User: The target is a DUF2442 domain-containing protein from Hyphomicrobiales.

Target sequence: MNGTASTTDDVISVGQPLPRMAAVQVSDGRRVHVTWRNGRSVLVDLAPVFLSHRHFIPLRNNDELFQTVRVNDDGVALEWDGGIELTAEWIERLPVAGMDNAEFRQVMSALDLTLDGMAAQLEVSRRLVAQFRGSKPIPNYIALAVRYLAEHGSAPAAPEPNNNYTEARLSA

Starting minibinder: MKVRVRRLSENLYAVEVNDGKTKVYVNADPFRVEVYDGNVHIVARGNITETEDGRIYITPKDSLLYRYIKLPLRR

Backbone model:
């Protein structure tokens, strides 16, 4: 069954179509605003990747080099002078930097969490949760935790149970 | 002009481009292949190596980096 089930010759996909960026703008530090070709724009902090992989050592402390960032012609990578690149596939997987209060409220609503429930999840006071629902700036560690809850609290569709092993039906 | 993705084993695929003139062996799962704007675009996690006979491999390493290859479709 090799190479089967393709629908058309124009697009052959083993997975989802590639993520493609339209634009990038440098923000502060090692953050960038990435505009995806679907129009969505997000702030992404590249410092964790730069600090975690030796490939990016030249970008850690060289502001001038960092400022050379551009989206490649196909939109599938950011490129810097010196042949350094970071694929859109990886960028798409990075946490969105920053969280506004509307997003915080939206996650609480999606998870059906009360102030006390979210406070218990985050191990912070109920008052602090109420402030985050209001207008208090949300620290990055809270934003990461809240996005983790949103991802796991939405109960991603489990793969169908693998019933290739239903042969037990032959028991008797 | 043809692009064919063949699964050779559990985590090994061959992406064959231009009637097999160009082959990329991907030892990763998952990976993405898209025909876009006259080219074949391959993204996978791993390292890219090329042998002296022109075979291209993407193999897993202790790396979280996604690599990108673009191969032209003939005509």
């Amino acid at each position: 069954m090799n190479g089967t089930a393709s629908t058309t010759d124009d697009v052959i996909s083993v997975g989802q179509p590639l993520p493609r960026m339209a634009a990038v703008q440098v923000s502060d530090g090692r953050r960038v605003h990435v505009t995806w070709r679907n129009g969505r724009s997000v702030l992404v902090d590249l410092a964790p990747v730069f600090l975690s992989h030796r490939h990016f050592i030249p970008l850690r402390n060289n502001d001038e080099l960092f400022q050379t960032v551009r989206v490649n012609d196909d939109g599938v990578a950011l490129e810097w002078d010196g042949g350094i690149e970071l694929t859109a596939e990886w960028i798409e997987r990075l946490p969105v930097a920053g969280m506004d209060n509307a997003e915080f409220r939206q996650v609480m609503s999606a998870l059906d969490l009360t102030l006390d429930g979210m406070a218990a999840q985050l191990e912070v006071s109920r008052r602090l949760v109420a402030q985050f629902r209001g207008s208090k700036p949300i620290p990055n560690y809270i934003a990461l935790a809240v996005r983790y809850l949103a991802e796991h609290g939405s109960a991603p569709a489990a793969p169908e149970p693998n019933n290739n092993y239903t042969e037990a039906r032959l028991s008797a | 002009m043809k692009v064919r993705v063949r699964r050779l084993s559990e985590n090994l695929y061959a992406v064959e481009v231009n009637d097999g003139k160009t082959k990329v062996y991907v030892n990763a799962d998952p990976f993405r292949v898209e025909v876009y704007d006259g080219n074949v675009h391959i993204v996978a996690r791993g390292n890219i190596t090329e042998t002296e006979d022109g075979r291209i491999y993407i193999t897993p390493k202790d790396s979280l980096l996604y690599r990108y290859i673009k191969l032209p479709l003939r005509r």

Expert: Every gain, loss or neutral effect described here, like every structure, is computed rather than measured.

User: What does the binder mutation Y66W do?

Expert: Y66 rests against target T87, E89, W90 and R93, hydrogen-bonding to R93. The mutation is predicted to be neutral and is not kept. Tryptophan retains the packing without that bond, while a shifted pose adds backbone bonds to target I12 and V14, possibly compensating.

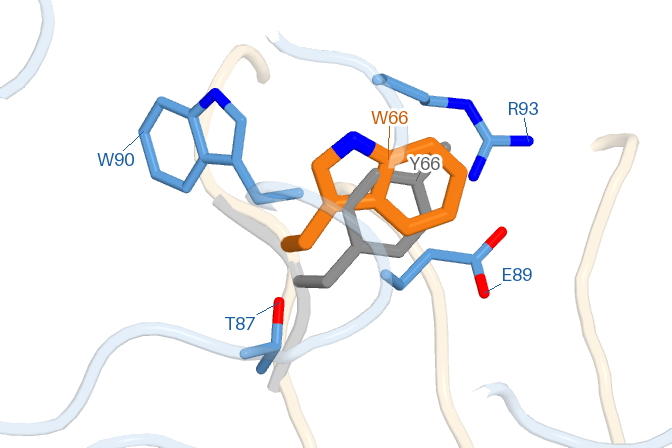
Y66W beside target T87, E89, W90 and R93, with the old side chain gray, the new orange and target residues blue. The close-ups each come from a single predicted structure, whose polar contacts are dashed; some don't hold up in repeat predictions, and the text doesn't count them.

User: And Y68E?

Expert: Y68 hydrogen-bonds to target D74 and touches V76. The mutation is predicted to be severely damaging. No reliable pose emerges, but lost ring packing and repulsion from D74 are plausible causes.

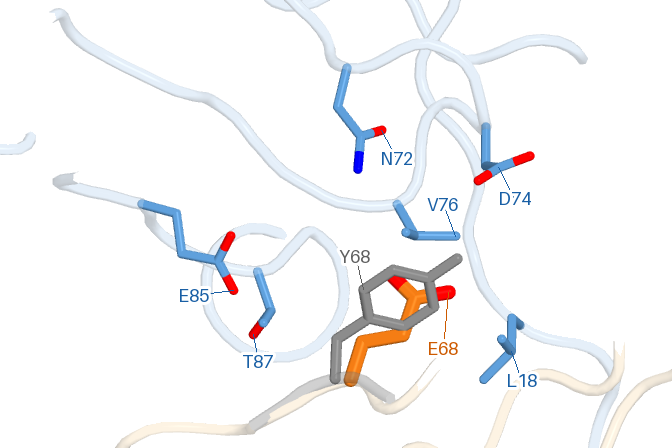
Y68E laid onto the earlier pose, near target N72, D74 and V76.

User: What about P30L+H41F?

Expert: P30 has no stable contact, while H41 meets target L18 and D74. The mutant ranks higher and becomes the best design so far. L30 makes no steady contact either, but F41 additionally reaches target R20 and V76. Better hydrophobic packing may help, though neither mutation is tested alone.

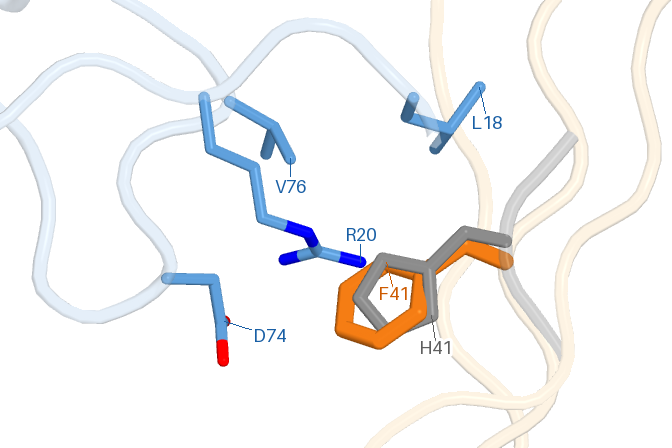
H41F among target L18, R20, D74 and V76.

User: How does L64R fare?

Expert: L64, in a binder loop, touches target H53. The change is predicted to be tolerated but is not adopted. Arginine only grazes target W90, suggesting this position contributes little.

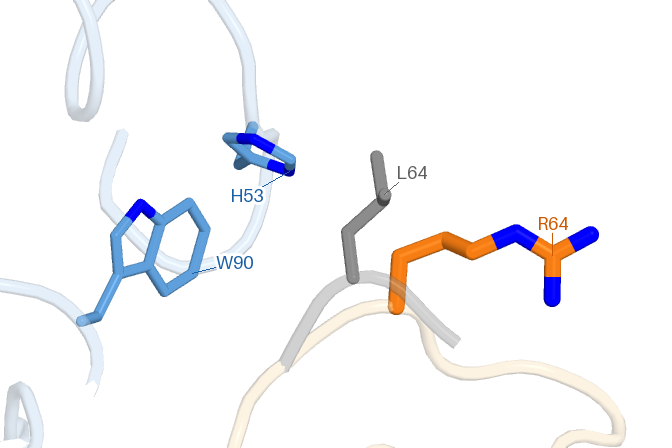
L64R with target H53 and W90.

User: And Y13H+R32K+R67H?

Expert: Y13 and R67 brush target I12 and T87, respectively; R32 contacts target L18 and forms salt bridges with E89 and E92. The mutant ranks about level and is set aside. H13 loses contact and H67 still brushes T87. K32 keeps L18 and the E89 bridge, so preserving the charge may suffice.

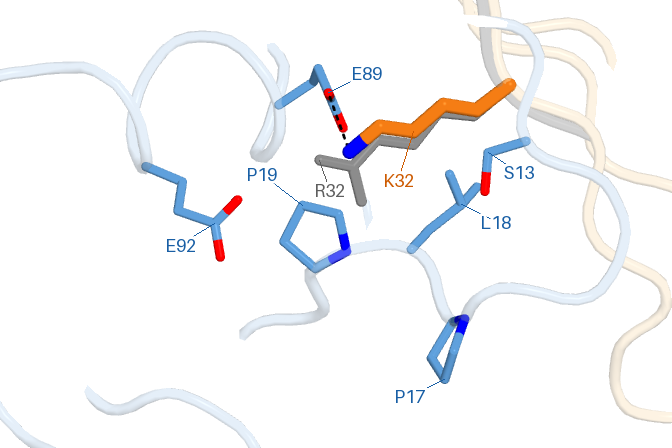
R32K near target L18, E89 and E92.

User: What happens with F31V?

Expert: F31 has no consistent target contact. The mutation is predicted to be beneficial and is carried forward. V31 touches target E89 and forms a backbone hydrogen bond with S13. The smaller, strand-favoring residue may let the binder settle differently, although contacts with target F56, T87 and E92 are lost.

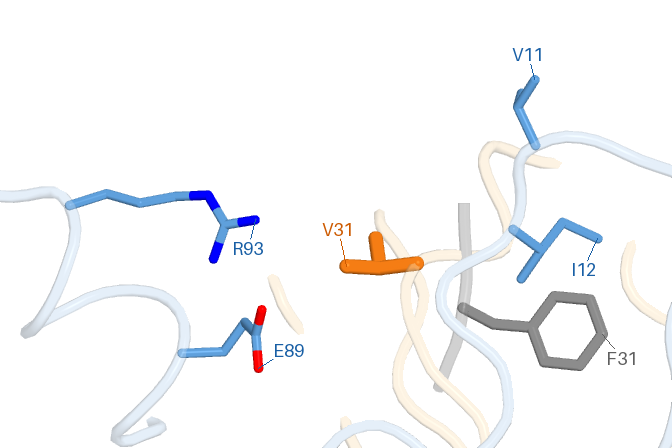
F31V with target V11, I12, E89 and R93.

User: What about V5S+L30G+R32P?

Expert: V5 and L30 now lie against target I12, while R32 touches target S13 and L18 and pairs with E89. The predicted effect is strongly negative, with no dependable pose. Proline and glycine may disrupt the binder strand, besides removing charge and packing.

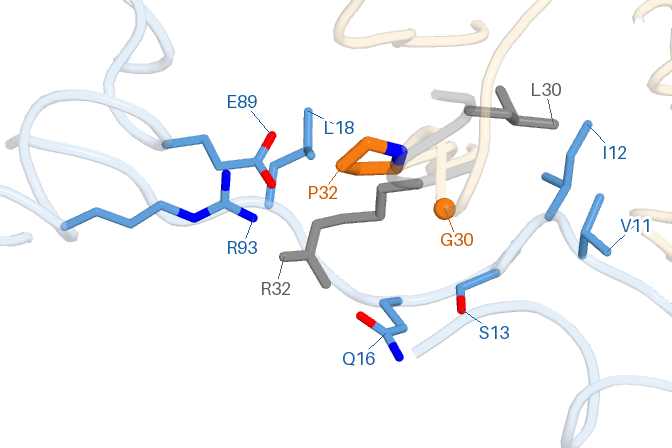
R32P+L30G near target I12, S13, L18 and E89.

User: And K2L+Y36K+F41Y?

Expert: K2 has no steady partner. Y36 leans on target R20 and hydrogen-bonds to R37; F41 covers target L18, D74 and V76. The modelled interaction gets weaker. L2 remains unengaged, Y41 trades V76 packing for a bond to D74, and K36 loses R37 while bringing positive charge near R20. Either interface change could be responsible.

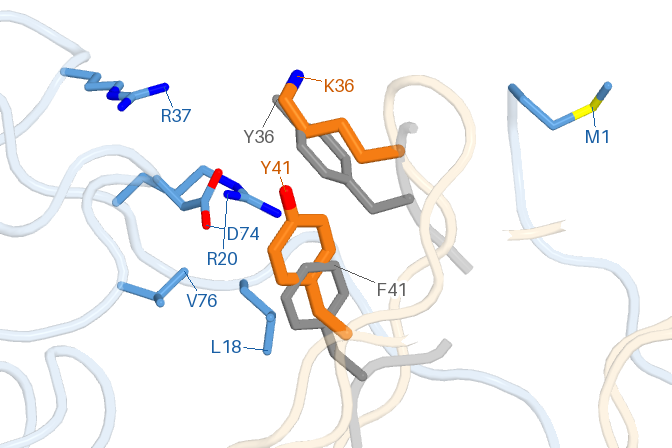
F41Y+Y36K with target L18, R20, R37, D74 and V76.

User: How does F41S+R67E compare?

Expert: F41 sits on target L18, D74 and V76, while R67 skims target H55 and T87. This mutant ranks far lower. S41 scarcely reaches target L18 and R20, E67 has no stable contact, and the binder shifts. Losing the ring's packing is a likely cause, though not isolated.

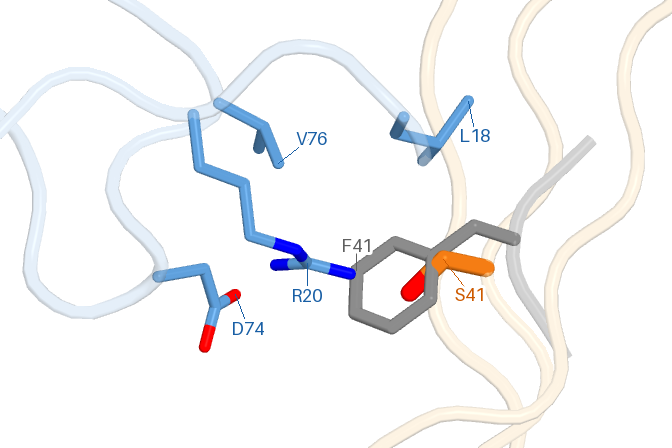
F41S among target L18, R20, D74 and V76.

User: What about F41T+Y66R?

Expert: F41 covers that same patch. Y66 contacts target E89, W90 and R93, hydrogen-bonding to R93 and, through the backbone, T87. The pair is predicted to be highly deleterious. No trustworthy pose results; removing both rings probably costs too much packing.

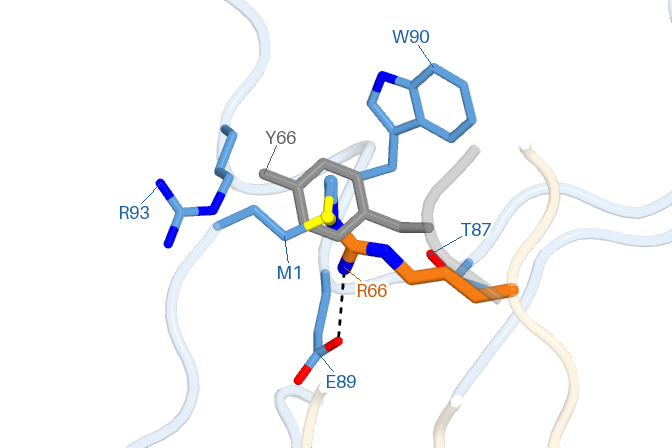
Y66R near target T87, E89, W90 and R93.

User: And R45E?

Expert: R45 makes no lasting target contact. The predicted effect is negative. E45 makes none either, and although the pose moves and binder R32 regains its bridge to target E92, the contacts do not explain the decline.

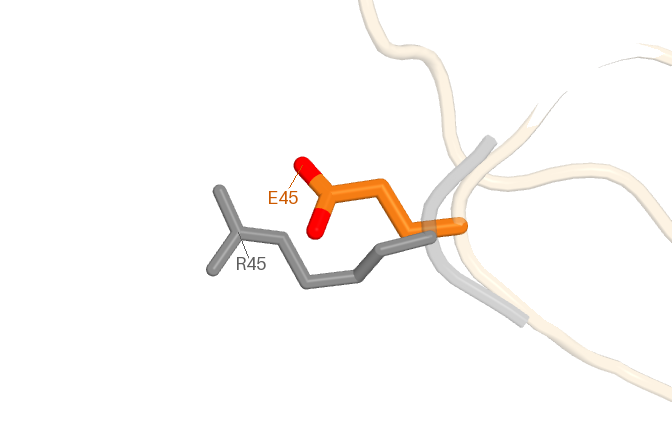
R45E, with no target residue close enough to draw.

User: What does L30R do?

Expert: L30 rests on target I12. The mutation is predicted to be neutral, leaving the best design so far unchanged. R30 touches target V11 but approaches positively charged R93. Regained packing elsewhere, on target F56 and T87, may offset the repulsion.

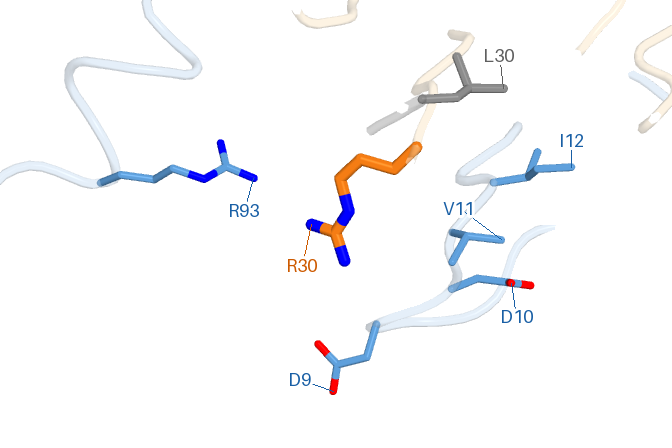
L30R near target V11, I12 and R93.

User: How about L30I+Y36E?

Expert: L30 touches target I12, and Y36 engages target R20 and R37. The mutant ranks lower. I30 loses contact, while E36 forms a salt bridge with R20 but drops the R37 bond. The new charge pair apparently cannot cover the combined losses.

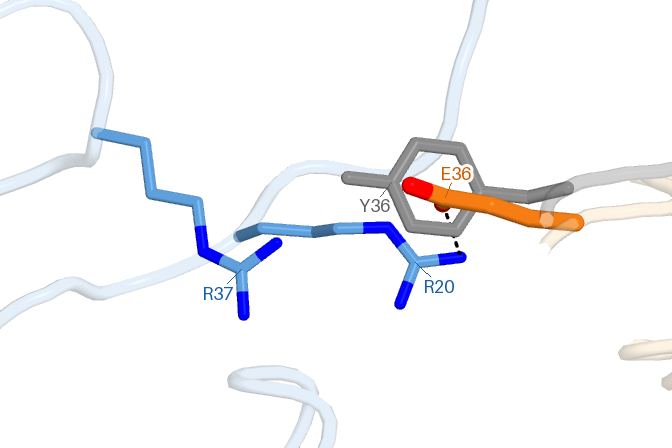
Y36E beside target R20 and R37.

User: And Y68Q+L73N?

Expert: Y68 now hydrogen-bonds to target N72 and lies against V76; L73 has no regular partner. The modelled interaction weakens. Q68 touches target V76 and T87 without the N72 bond, and N73 stays unengaged. Tyrosine may better combine reach with packing.

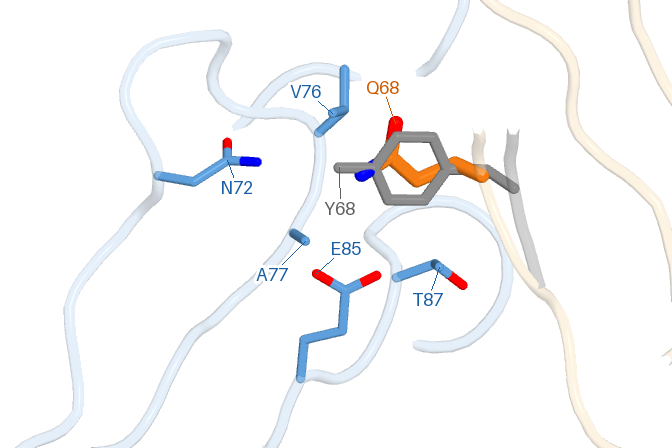
Y68Q with target N72, V76 and T87.

User: What happens with Y13M+Y66H?

Expert: Y13 touches target I12, and Y66 engages target T87, E89, W90 and R93. The combination is predicted to be damaging. M13 loses contact, H66 touches only T87, and binder E34 loses its bond to the target L18 backbone. Histidine may be too polar to pack well here, though its share is uncertain.

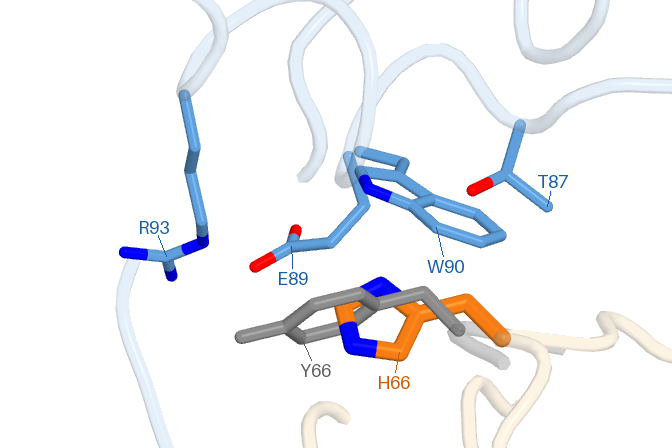
Y66H beside target T87, E89, W90 and R93.

User: What about L64R+Y66I+R74E?

Expert: L64 and R74 currently lack steady contacts, while Y66 engages target T87, E89, W90 and R93. The mutant is predicted to be advantageous and becomes the best design so far. I66 keeps the T87 backbone bond and the E89 and W90 packing, and binder L30 now meets R93 instead. R64 grazes target H53 and W90; E74 has no stable partner. Isoleucine may supply enough hydrophobic surface, but no single mutation can be credited.

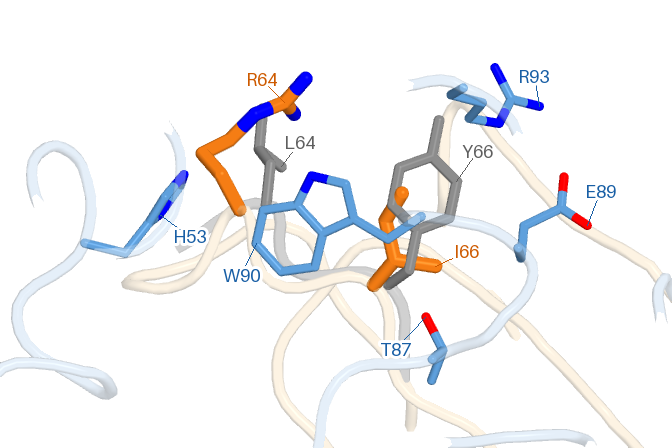
Y66I+L64R near target H53, T87, E89 and W90, with the old binder laid onto the new pose.

User: And V35Y?

Expert: V35 has no persistent target contact. The mutation is predicted to be neutral and is not kept. Tyrosine finds no partner either, perhaps because it faces away from the interface.

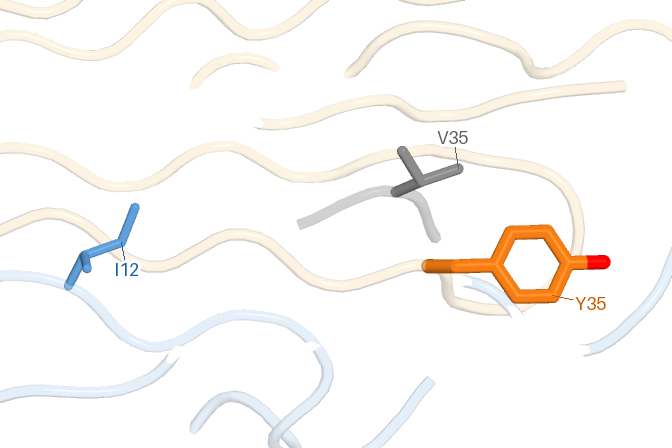
V35Y with target I12.

User: Which design ranks highest overall?

Expert: The one carrying P30L+F31V+H41F+L64R+Y66I+R74E, which ranks far above the start and has a confidently predicted interface.

Final sequence: MKVRVRRLSENLYAVEVNDGKTKVYVNADLVRVEVYDGNVFIVARGNITETEDGRIYITPKDSRLIRYIKLPLER

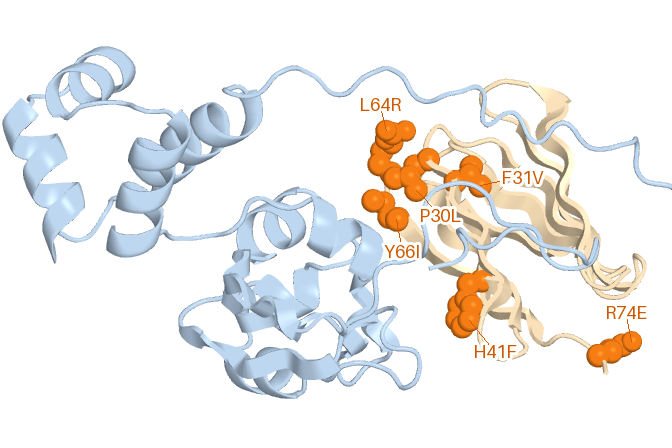
The final complex, with the target pale blue, the binder pale orange and side chains differing from the start as orange spheres.

User: What does this target want from a binder?

Expert: The predictions favor hydrophobic packing from the binder's strands, bordered by polar contacts. They favor phenylalanine at binder position 41, against target L18, D74 and V76, and a sizeable nonpolar surface at 66, against target E89 and W90, where isoleucine, tyrosine and tryptophan all fit. Valine is preferred to phenylalanine at 31.

Around these, they favor tyrosines at 36 and 68, bonding to target R37 and N72, and a positive residue at 32 facing target E89. Binder E34 and K70 pair with target R20 and D74, and binder L65 covers target H53, H55, F56 and W90, though these positions are never varied.

The predictions disfavor glutamate at 45 or 68. With less certainty, because the mutations come in combinations, they also disfavor small polar residues at 41, charges at 36, proline at 32, glutamine at 68, and arginine or histidine at 66.